# Side-chain replacements in a minibinder for an Agenet domain-containing protein

The target was an Agenet domain-containing protein.

Target sequence: MAFHSKHSFQRGDQVEVSSNMEGFLGSFWKATIVANMGSNYVVEYEDLLEEHDESTLLRETVRANQVRPRPPGVVPSRFSNNDKVDAFYRDGWWVGKISGSEGSDKYHVFFETTGEEIAYPISELRFHLDWRNGKWVSPKNSSKKRRRGVHELVSQEE

Starting minibinder: MSFREEVEELLDEVIYLLEERGNSYVGVRALRRFAMELIATGSSEEIELFFELVDERLSGISDPALPRTIIAVRKRGEERREELRREQ

Here is the predicted structure of the unmutated complex.
């Protein structure tokens, strides 16, 4: 029985896995539930292959608190500076902050973990959301509350 | 197979995973897994050689997770080598 959340996943559920590995904090990886083992799940990654078998998707046993549903597919129309975002890079989503814009369709993202600032098209970005107590919530990293609508929408997903 | 050959074979696979497949997660995980087992079971000389080879072979690879993982496992290796010195 999983005591960390009342939400339980079952075989076939599409999820994201938060990595606990050093170097990967702040990353999320698409996966599907293979088995519920109580405090753990066996997952199969959608985009990652086994080390020694390029025809087989990677499977891992992960702790229940590493697993969340796929976030809502809210298509962003624009971002503001300091918005917390995830950027898609090498098959995973990586947490960063908007640090500028370049025209109407590209944004600069600052990654605190590496100190890098990289330009991304808006199509490779999403608002960063936290999964807490069975609900999607917006992080409180902006003094402006222009993201209230997204937060309210995310709360209705539970 | 000699220890050096084992390490070189691992590093060939890591480079392949990172550069040819672009698979950061799997490549860095393979490196970390080997390093942690070596630290637990290897000699001080083997740990030293391993990190020398890592520095030689992986220094030119651009990857978001690789540098931090190397820093972390190196710290563990240094701690283990200190333990081994004290057991003398």
């Amino acid at each position: 029985m999983a005591f960390h959340s009342k939400h339980s996943f079952q075989r076939g559920d599409q999820v994201e896995v938060s990595s606990n590995m050093e170097g990967f904090l702040g990353s999320f990886w698409k996966a599907t539930i293979v088995a519920n083992m109580g405090s753990n799940y066996v997952v199969e990654y959608e985009d990652l292959l086994e080390e020694h078998d390029e025809s087989t998707l990677l499977r891992e046993t992960v702790r229940a608190n590493q697993v969340r549903p796929r976030p809502p597919g809210v298509v962003p129309s624009r971002f503001s500076n300091n918005d917390k975002v995830d950027a898609f890079y090498r098959d995973g989503w990586w947490v960063g902050k908007i640090s500028g814009s370049e025209g109407s369709d590209k944004y600069h993202v600052f990654f605190e973990t590496t100190g890098e600032e990289i330009a991304y098209p808006i199509s490779e970005l999403r608002f960063h959301l936290d999964w807490r107590n069975g609900k999607w919530v917006s992080p409180k990293n902006s003094s402006k509350k222009r993201r209230r609508g997204v937060h309210e929408l995310v709360s209705q997903e539970e | 197979m000699s220890f050096r050959e084992e390490v070189e074979e691992l590093l060939d696979e890591v480079i392949y995973l990172l550069e040819e497949r672009g698979n950061s997660y799997v490549g860095v995980r393979a490196l970390r897994r080997f390093a942690m087992e070596l630290i637990a079971t290897g000699s001080s000389e083997e740990i030293e050689l391993f990190f020398e080879l890592v520095d030689e072979r992986l220094s030119g690879i651009s990857d978001p997770a690789l540098p931090r993982t190397i820093i972390a496992v190196r710290k563990r290796g240094e701690e283990r080598r200190e333990e081994l010195r004290r057991e003398q």

The structures and the effect of every sequence change were computed, not measured.

## 1. Y25F

Binder Tyr25, on helix 2, nestled among target Met21, Phe24, Trp29, Leu48 and Leu58 and hydrogen-bonded to Glu60. With the parent sequence (the best so far, here the starting design) as the baseline, Y25F lowered predicted affinity. Phenylalanine kept the hydrophobic contacts but lost Glu60, suggesting that the hydroxyl's hydrogen bond mattered.

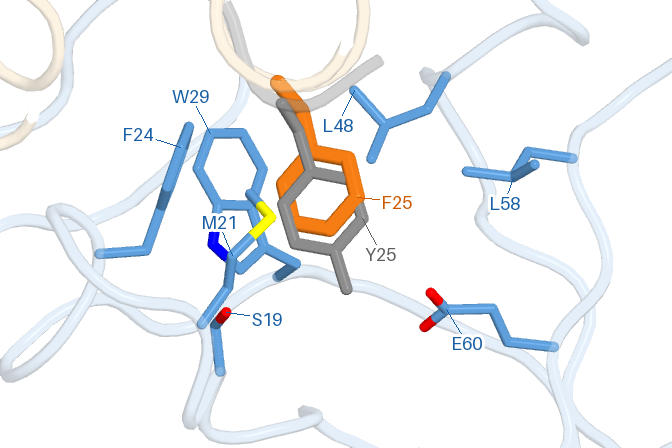
Y25F near target Phe24, Trp29 and Glu60, with the old side chain gray, the new one orange and target residues blue. Dashes in these pictures mark polar contacts in a single prediction; the text goes by what most predictions agree on, which may be fewer bonds.

## 2. R21H

Binder Arg21, on helix 1, touched target Leu49, hydrogen-bonded to the Glu50 backbone and formed a salt bridge with Glu54. In silico, the R21H variant's affinity declined relative to the parent sequence. The histidine could not be placed reliably. Shorter and mostly uncharged, it probably could not reproduce arginine's hold on this acidic loop.

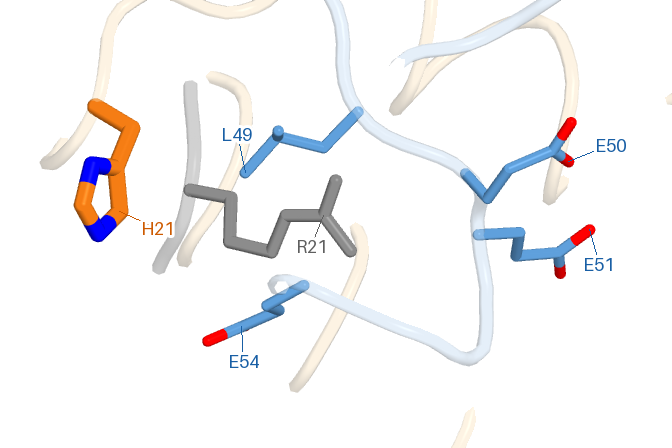
R21H near target Leu49, Glu50, Glu51 and Glu54.

## 3. Y25L

This replacement put leucine where binder Tyr25 met the target's hydrophobic patch and Glu60. The Y25L variant was predicted to bind less tightly than the parent sequence. Leucine reached only target Phe24, Trp29 and Leu48, and binder Thr69 lost its hydrogen bond to the target Glu22 backbone. The smaller side chain apparently underfilled the site.

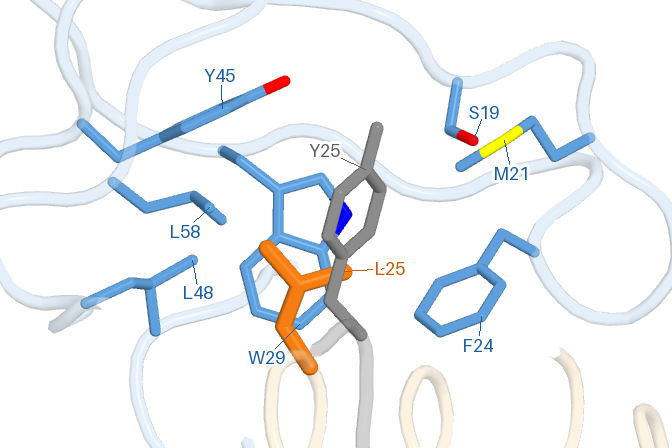
Y25L near target Met21, Phe24, Trp29 and Leu48.

## 4. R29Y

Binder Arg29, on helix 2, lay against target Met21 and formed a salt bridge with Glu60. The prediction was that R29Y weakened binding. The tyrosine's position was uncertain, but losing the positive charge beside target Glu60 was a plausible cause.

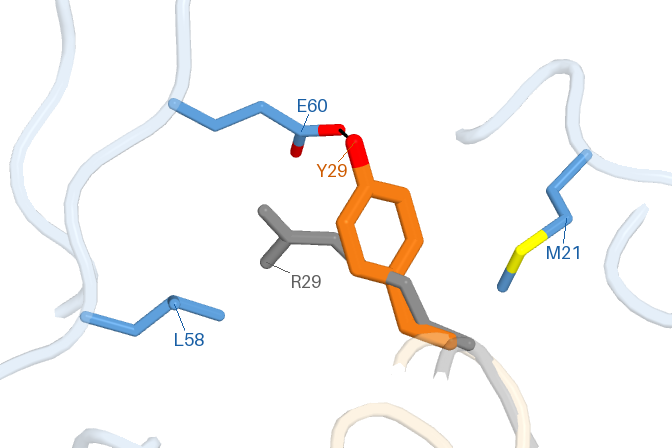
R29Y near target Met21, Leu58 and Glu60.

## 5. L17F

Binder Leu17, on helix 1, only grazed target Glu51. Against the parent sequence, L17F reduced computed affinity. Phenylalanine brushed target Glu51 and Glu54, while binder Arg21 lost its packing against target Leu49. The ring may have disturbed a useful neighbor while offering little to an acidic surface.

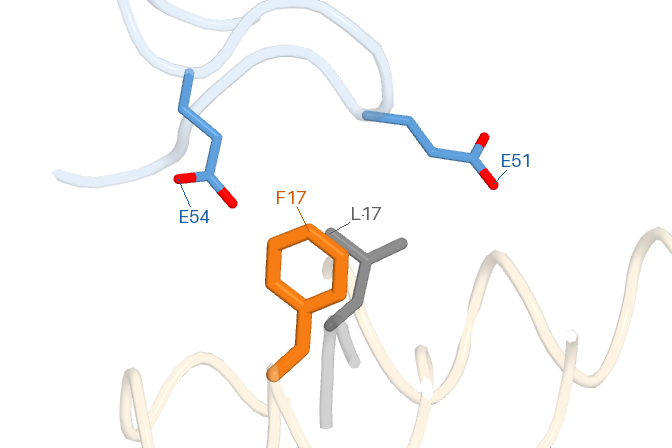
L17F near target Glu51 and Glu54.

## 6. N23F

Binder Asn23, in the loop before helix 2, made marginal contact with target Leu48 and Leu49. The N23F variant's modelled affinity fell below that of the parent sequence. Nearby leucines might seem to invite an aromatic ring, but phenylalanine had no well-defined placement, so the contacts gave no explanation.

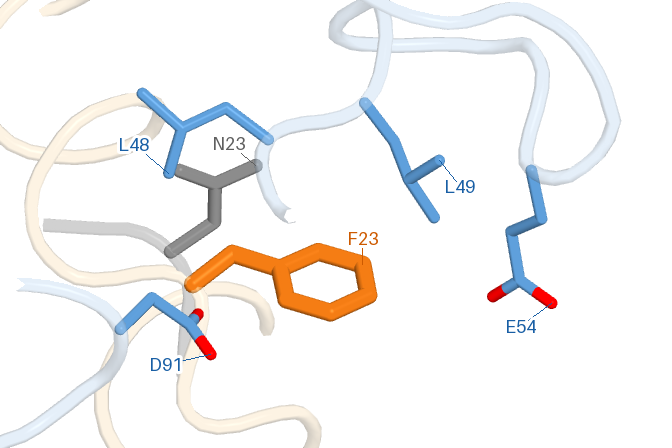
N23F near target Leu48, Leu49, Glu54 and Asp91.

## 7. Y25E

Here glutamate replaced binder Tyr25, which spanned the hydrophobic patch around target Phe24 and bonded to Glu60. The Y25E variant was predicted to bind far less tightly than the parent sequence. Where the glutamate sat was unclear. Burying a charge among nonpolar residues, next to another carboxylate, was probably very costly.

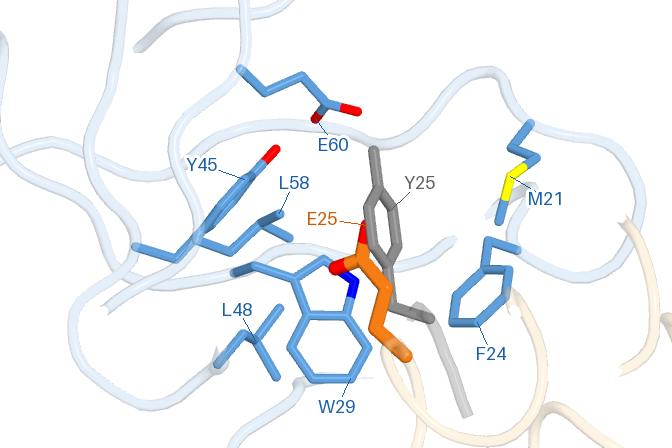
Y25E near target Phe24, Trp29, Leu48 and Glu60.

## 8. V28K

Binder Val28, one helical turn from Tyr25, rested against target Phe24. The computed result was that V28K greatly weakened binding. Lysine could not be positioned with confidence, and its long, charged side chain likely suited this nonpolar contact poorly.

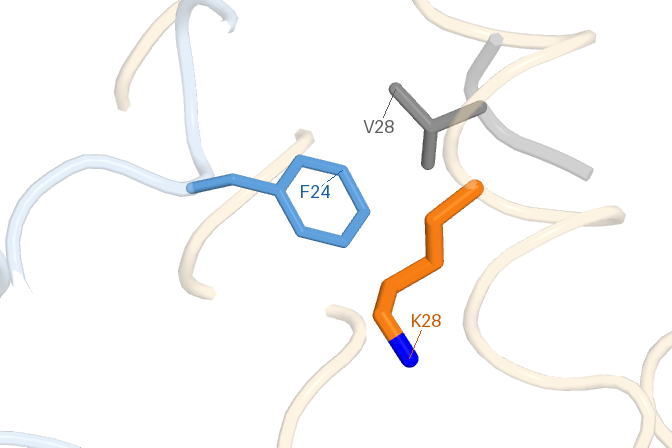
V28K near target Phe24.

## 9. E13Q

Binder Glu13, on helix 1, sat close to target Glu51, another negative charge. With the parent sequence as the baseline, E13Q raised predicted affinity, and it was carried forward. Glutamine hydrogen-bonded to the target Glu51 backbone and touched His52. A neutral amide of similar size presumably relieved the repulsion while remaining polar.

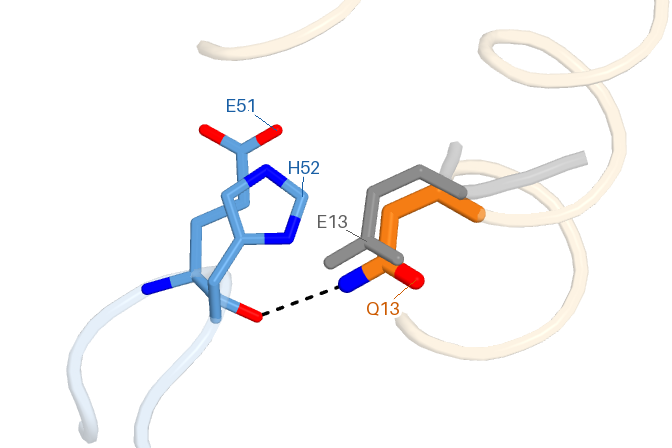
E13Q near target Glu51 and His52.

## 10. Y25I

In the new parent sequence, binder Tyr25 still contacted the target's hydrophobic patch and Glu60. In silico, the Y25I variant's affinity declined. Like leucine, isoleucine reached only target Phe24, Trp29 and Leu48. Other contacts shifted both ways: binder Asn23 and Arg68 gained hydrogen bonds to the target, while Gln13 lost one. The gains apparently did not make up for the missing ring and hydroxyl.

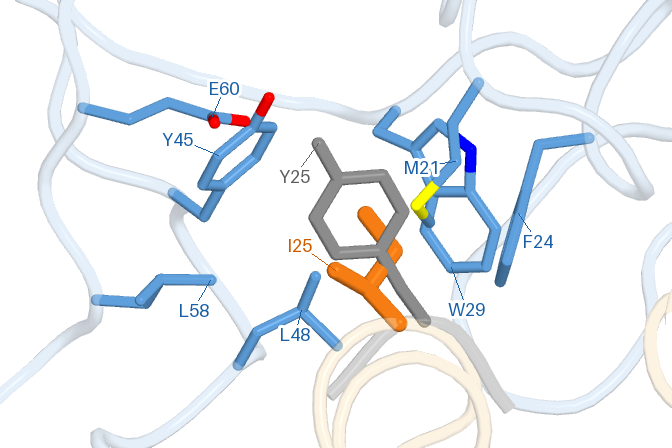
Y25I near target Phe24, Trp29, Leu48 and Glu60.

## 11. P64L

Binder Pro64, in the loop before helix 4, leaned on target Tyr89 and Trp94. The P64L variant was predicted to bind far more tightly than the parent sequence, and the replacement was kept alongside E13Q. Leucine retained both aromatic partners and also reached target Phe111. Filling this aromatic cluster more fully probably outweighed the lost hydrogen bond between binder Thr69 and the target Glu22 backbone. Unlike proline, leucine also has a backbone NH available for hydrogen bonding.

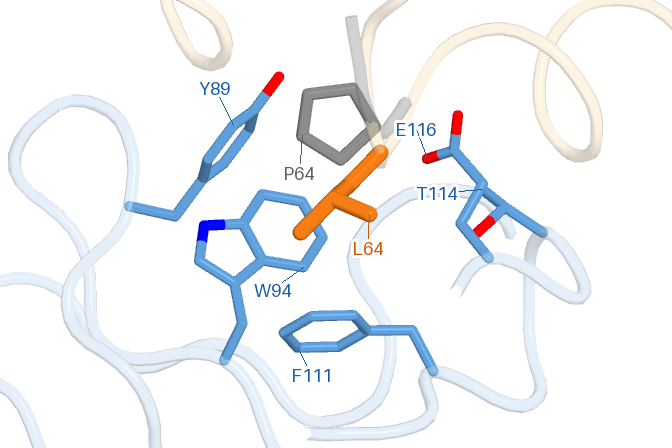
P64L near target Tyr89, Trp94 and Phe111.

## 12. P67N

Binder Pro67, early in helix 4, had no persistent contact with the target. The prediction was that P67N weakened binding. Asparagine found no lasting partner either. Binder Arg68 gained contacts with target Thr114 and the Leu25 backbone, while binder Arg21 lost its salt bridge to target Glu54. Any effect was probably indirect, perhaps through the loss of proline's rigidity.

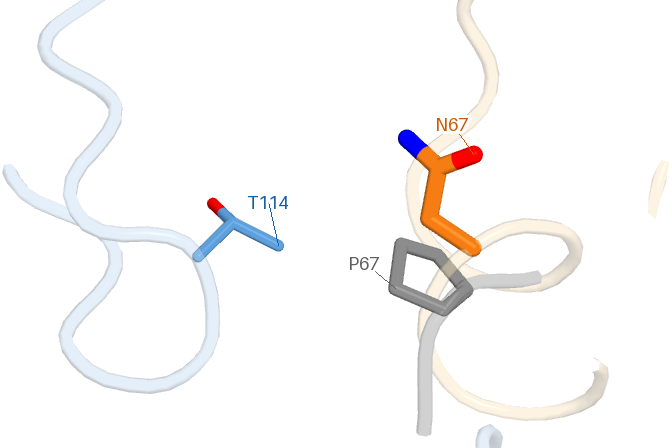
P67N with target Thr114.

## 13. L17P

This replacement put proline at binder Leu17, which lightly touched target Glu51. Against the parent sequence, L17P sharply lowered computed affinity. Proline made no stable target contact, and binder Gln13 and Tyr16 lost their hydrogen bonds to target Glu51 and Glu54, although binder Leu18 and Asn23 picked up contacts with target Arg90. Proline interrupts helical hydrogen bonding, so it likely distorted helix 1.

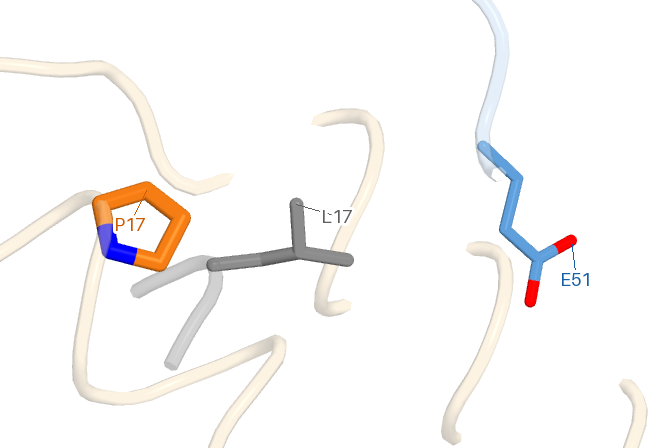
L17P with target Glu51.

## 14. S24D

Binder Ser24, at the start of helix 2, lay against target Arg90. The S24D variant's modelled affinity dropped relative to the parent sequence. Aspartate still touched that arginine but formed no salt bridge. The contacts did not explain the drop, though partly burying a charge near the target's aromatic residues may have contributed.

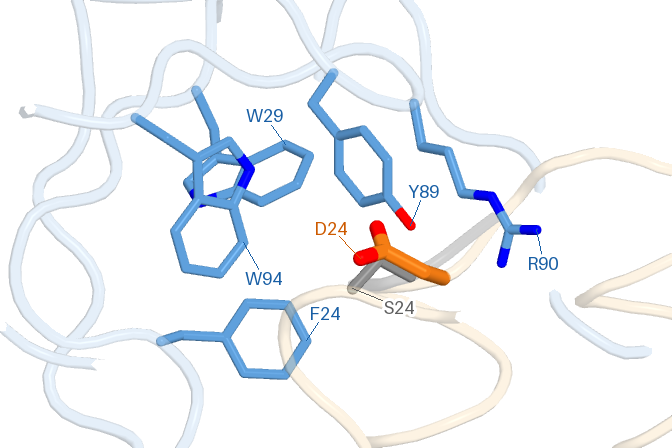
S24D near target Phe24, Trp29, Tyr89, Arg90 and Trp94.

## 15. N23D

Here aspartate replaced binder Asn23, which skimmed target Leu48 and Leu49. The N23D variant was predicted to bind more tightly than the parent sequence, and the replacement joined E13Q and P64L. Local contacts stayed faint. Elsewhere, binder Arg32 gained a salt bridge to target Glu22, and binder Gln13 lost its hydrogen bond to the target Glu51 backbone. The cause was unclear, although aspartate often stabilizes the start of a helix and may have done so for helix 2.

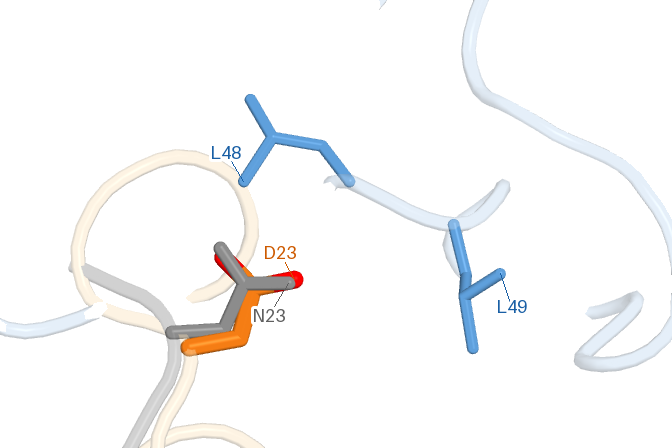
N23D near target Leu48 and Leu49.

## 16. S62D

Binder Ser62, a loop residue, made glancing contact with target Tyr89 and Arg90. The computed result was that S62D weakened binding. Aspartate remained just as peripheral, with no salt bridge to the arginine. Binder Gln13 and Thr69 even regained their hydrogen bonds to the target backbone, so the contacts did not account for the decline.

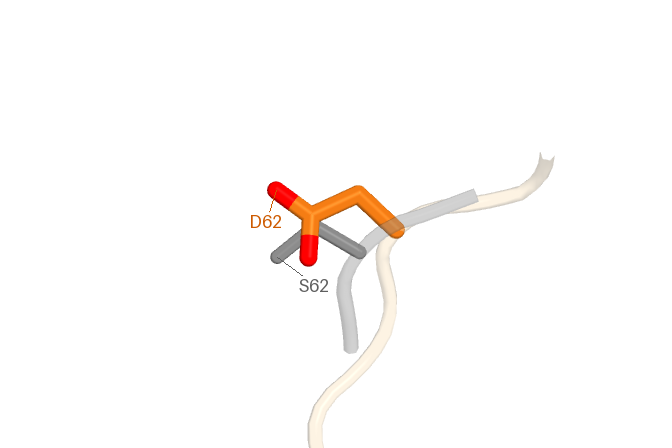
S62D, with no target residue close enough to be drawn.

## 17. R29K

Binder Arg29 still touched target Met21 and paired with Glu60. R29K kept predicted affinity at about the level of the parent sequence and was not carried forward. Lysine preserved both interactions. A salt bridge appeared between binder Arg33 and target Glu51, while the one between binder Arg32 and target Glu22 disappeared. Together with R29Y, this suggested that a long, positive side chain mattered more than arginine itself.

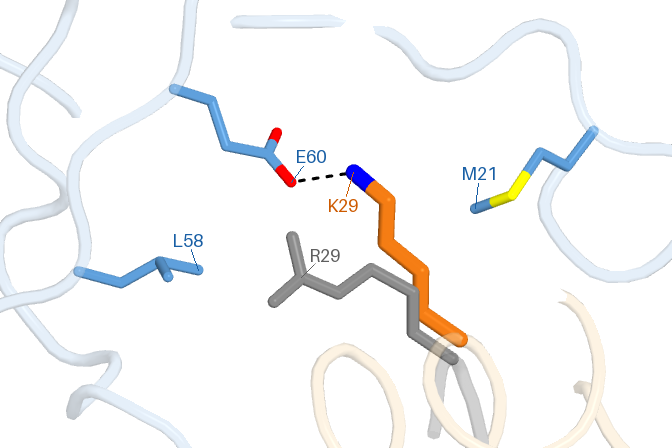
R29K near target Met21, Leu58 and Glu60.

## The final design and what the target wants

The best design combined E13Q, N23D and P64L, and its predicted binding was far better than that of the starting design, with a confidently modelled interface.

Final sequence: MSFREEVEELLDQVIYLLEERGDSYVGVRALRRFAMELIATGSSEEIELFFELVDERLSGISDLALPRTIIAVRKRGEERREELRREQ

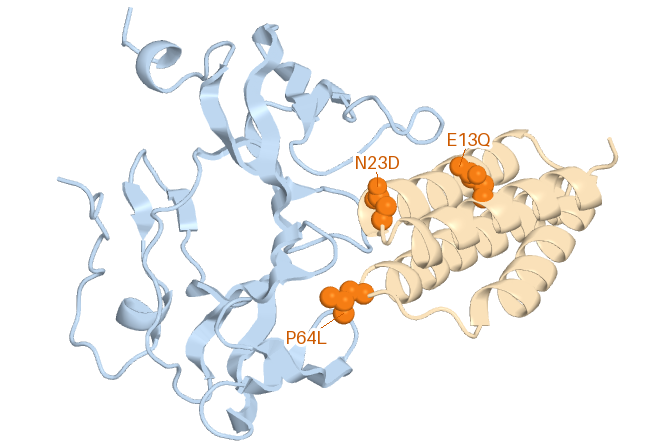
The final complex, with the target pale blue, the binder pale orange and the side chains changed by E13Q, N23D and P64L as orange spheres.

The predictions favored two hydrophobic anchors. One was binder Tyr25, whose ring covered the patch around target Phe24 and Trp29 and whose hydroxyl bonded to target Tyr45 and Glu60 in the final complex. Phenylalanine, leucine, isoleucine and especially glutamate all fell short there, and the adjacent binder Val28 did far better than lysine. The other anchor was binder Leu64, a nonpolar side chain long enough to reach target Tyr89, Trp94 and Phe111.

Around those anchors, the predictions favored positive or neutral groups facing the target's acids. On the binder, that meant arginine at position 21 for target Glu54, arginine or lysine at 29 for target Glu60, and glutamine rather than glutamate at 13 near target Glu51. Binder Arg32 and Arg76 also paired with target Glu22, and binder Asp63 with target Arg90, though no variant tested those positions.

Aspartate was favored at binder position 23 but not at 24 or 62, despite the nearby target Arg90. The predictions also argued against phenylalanine at binder positions 17 and 23, proline at 17 within helix 1, and trading Pro67 for asparagine.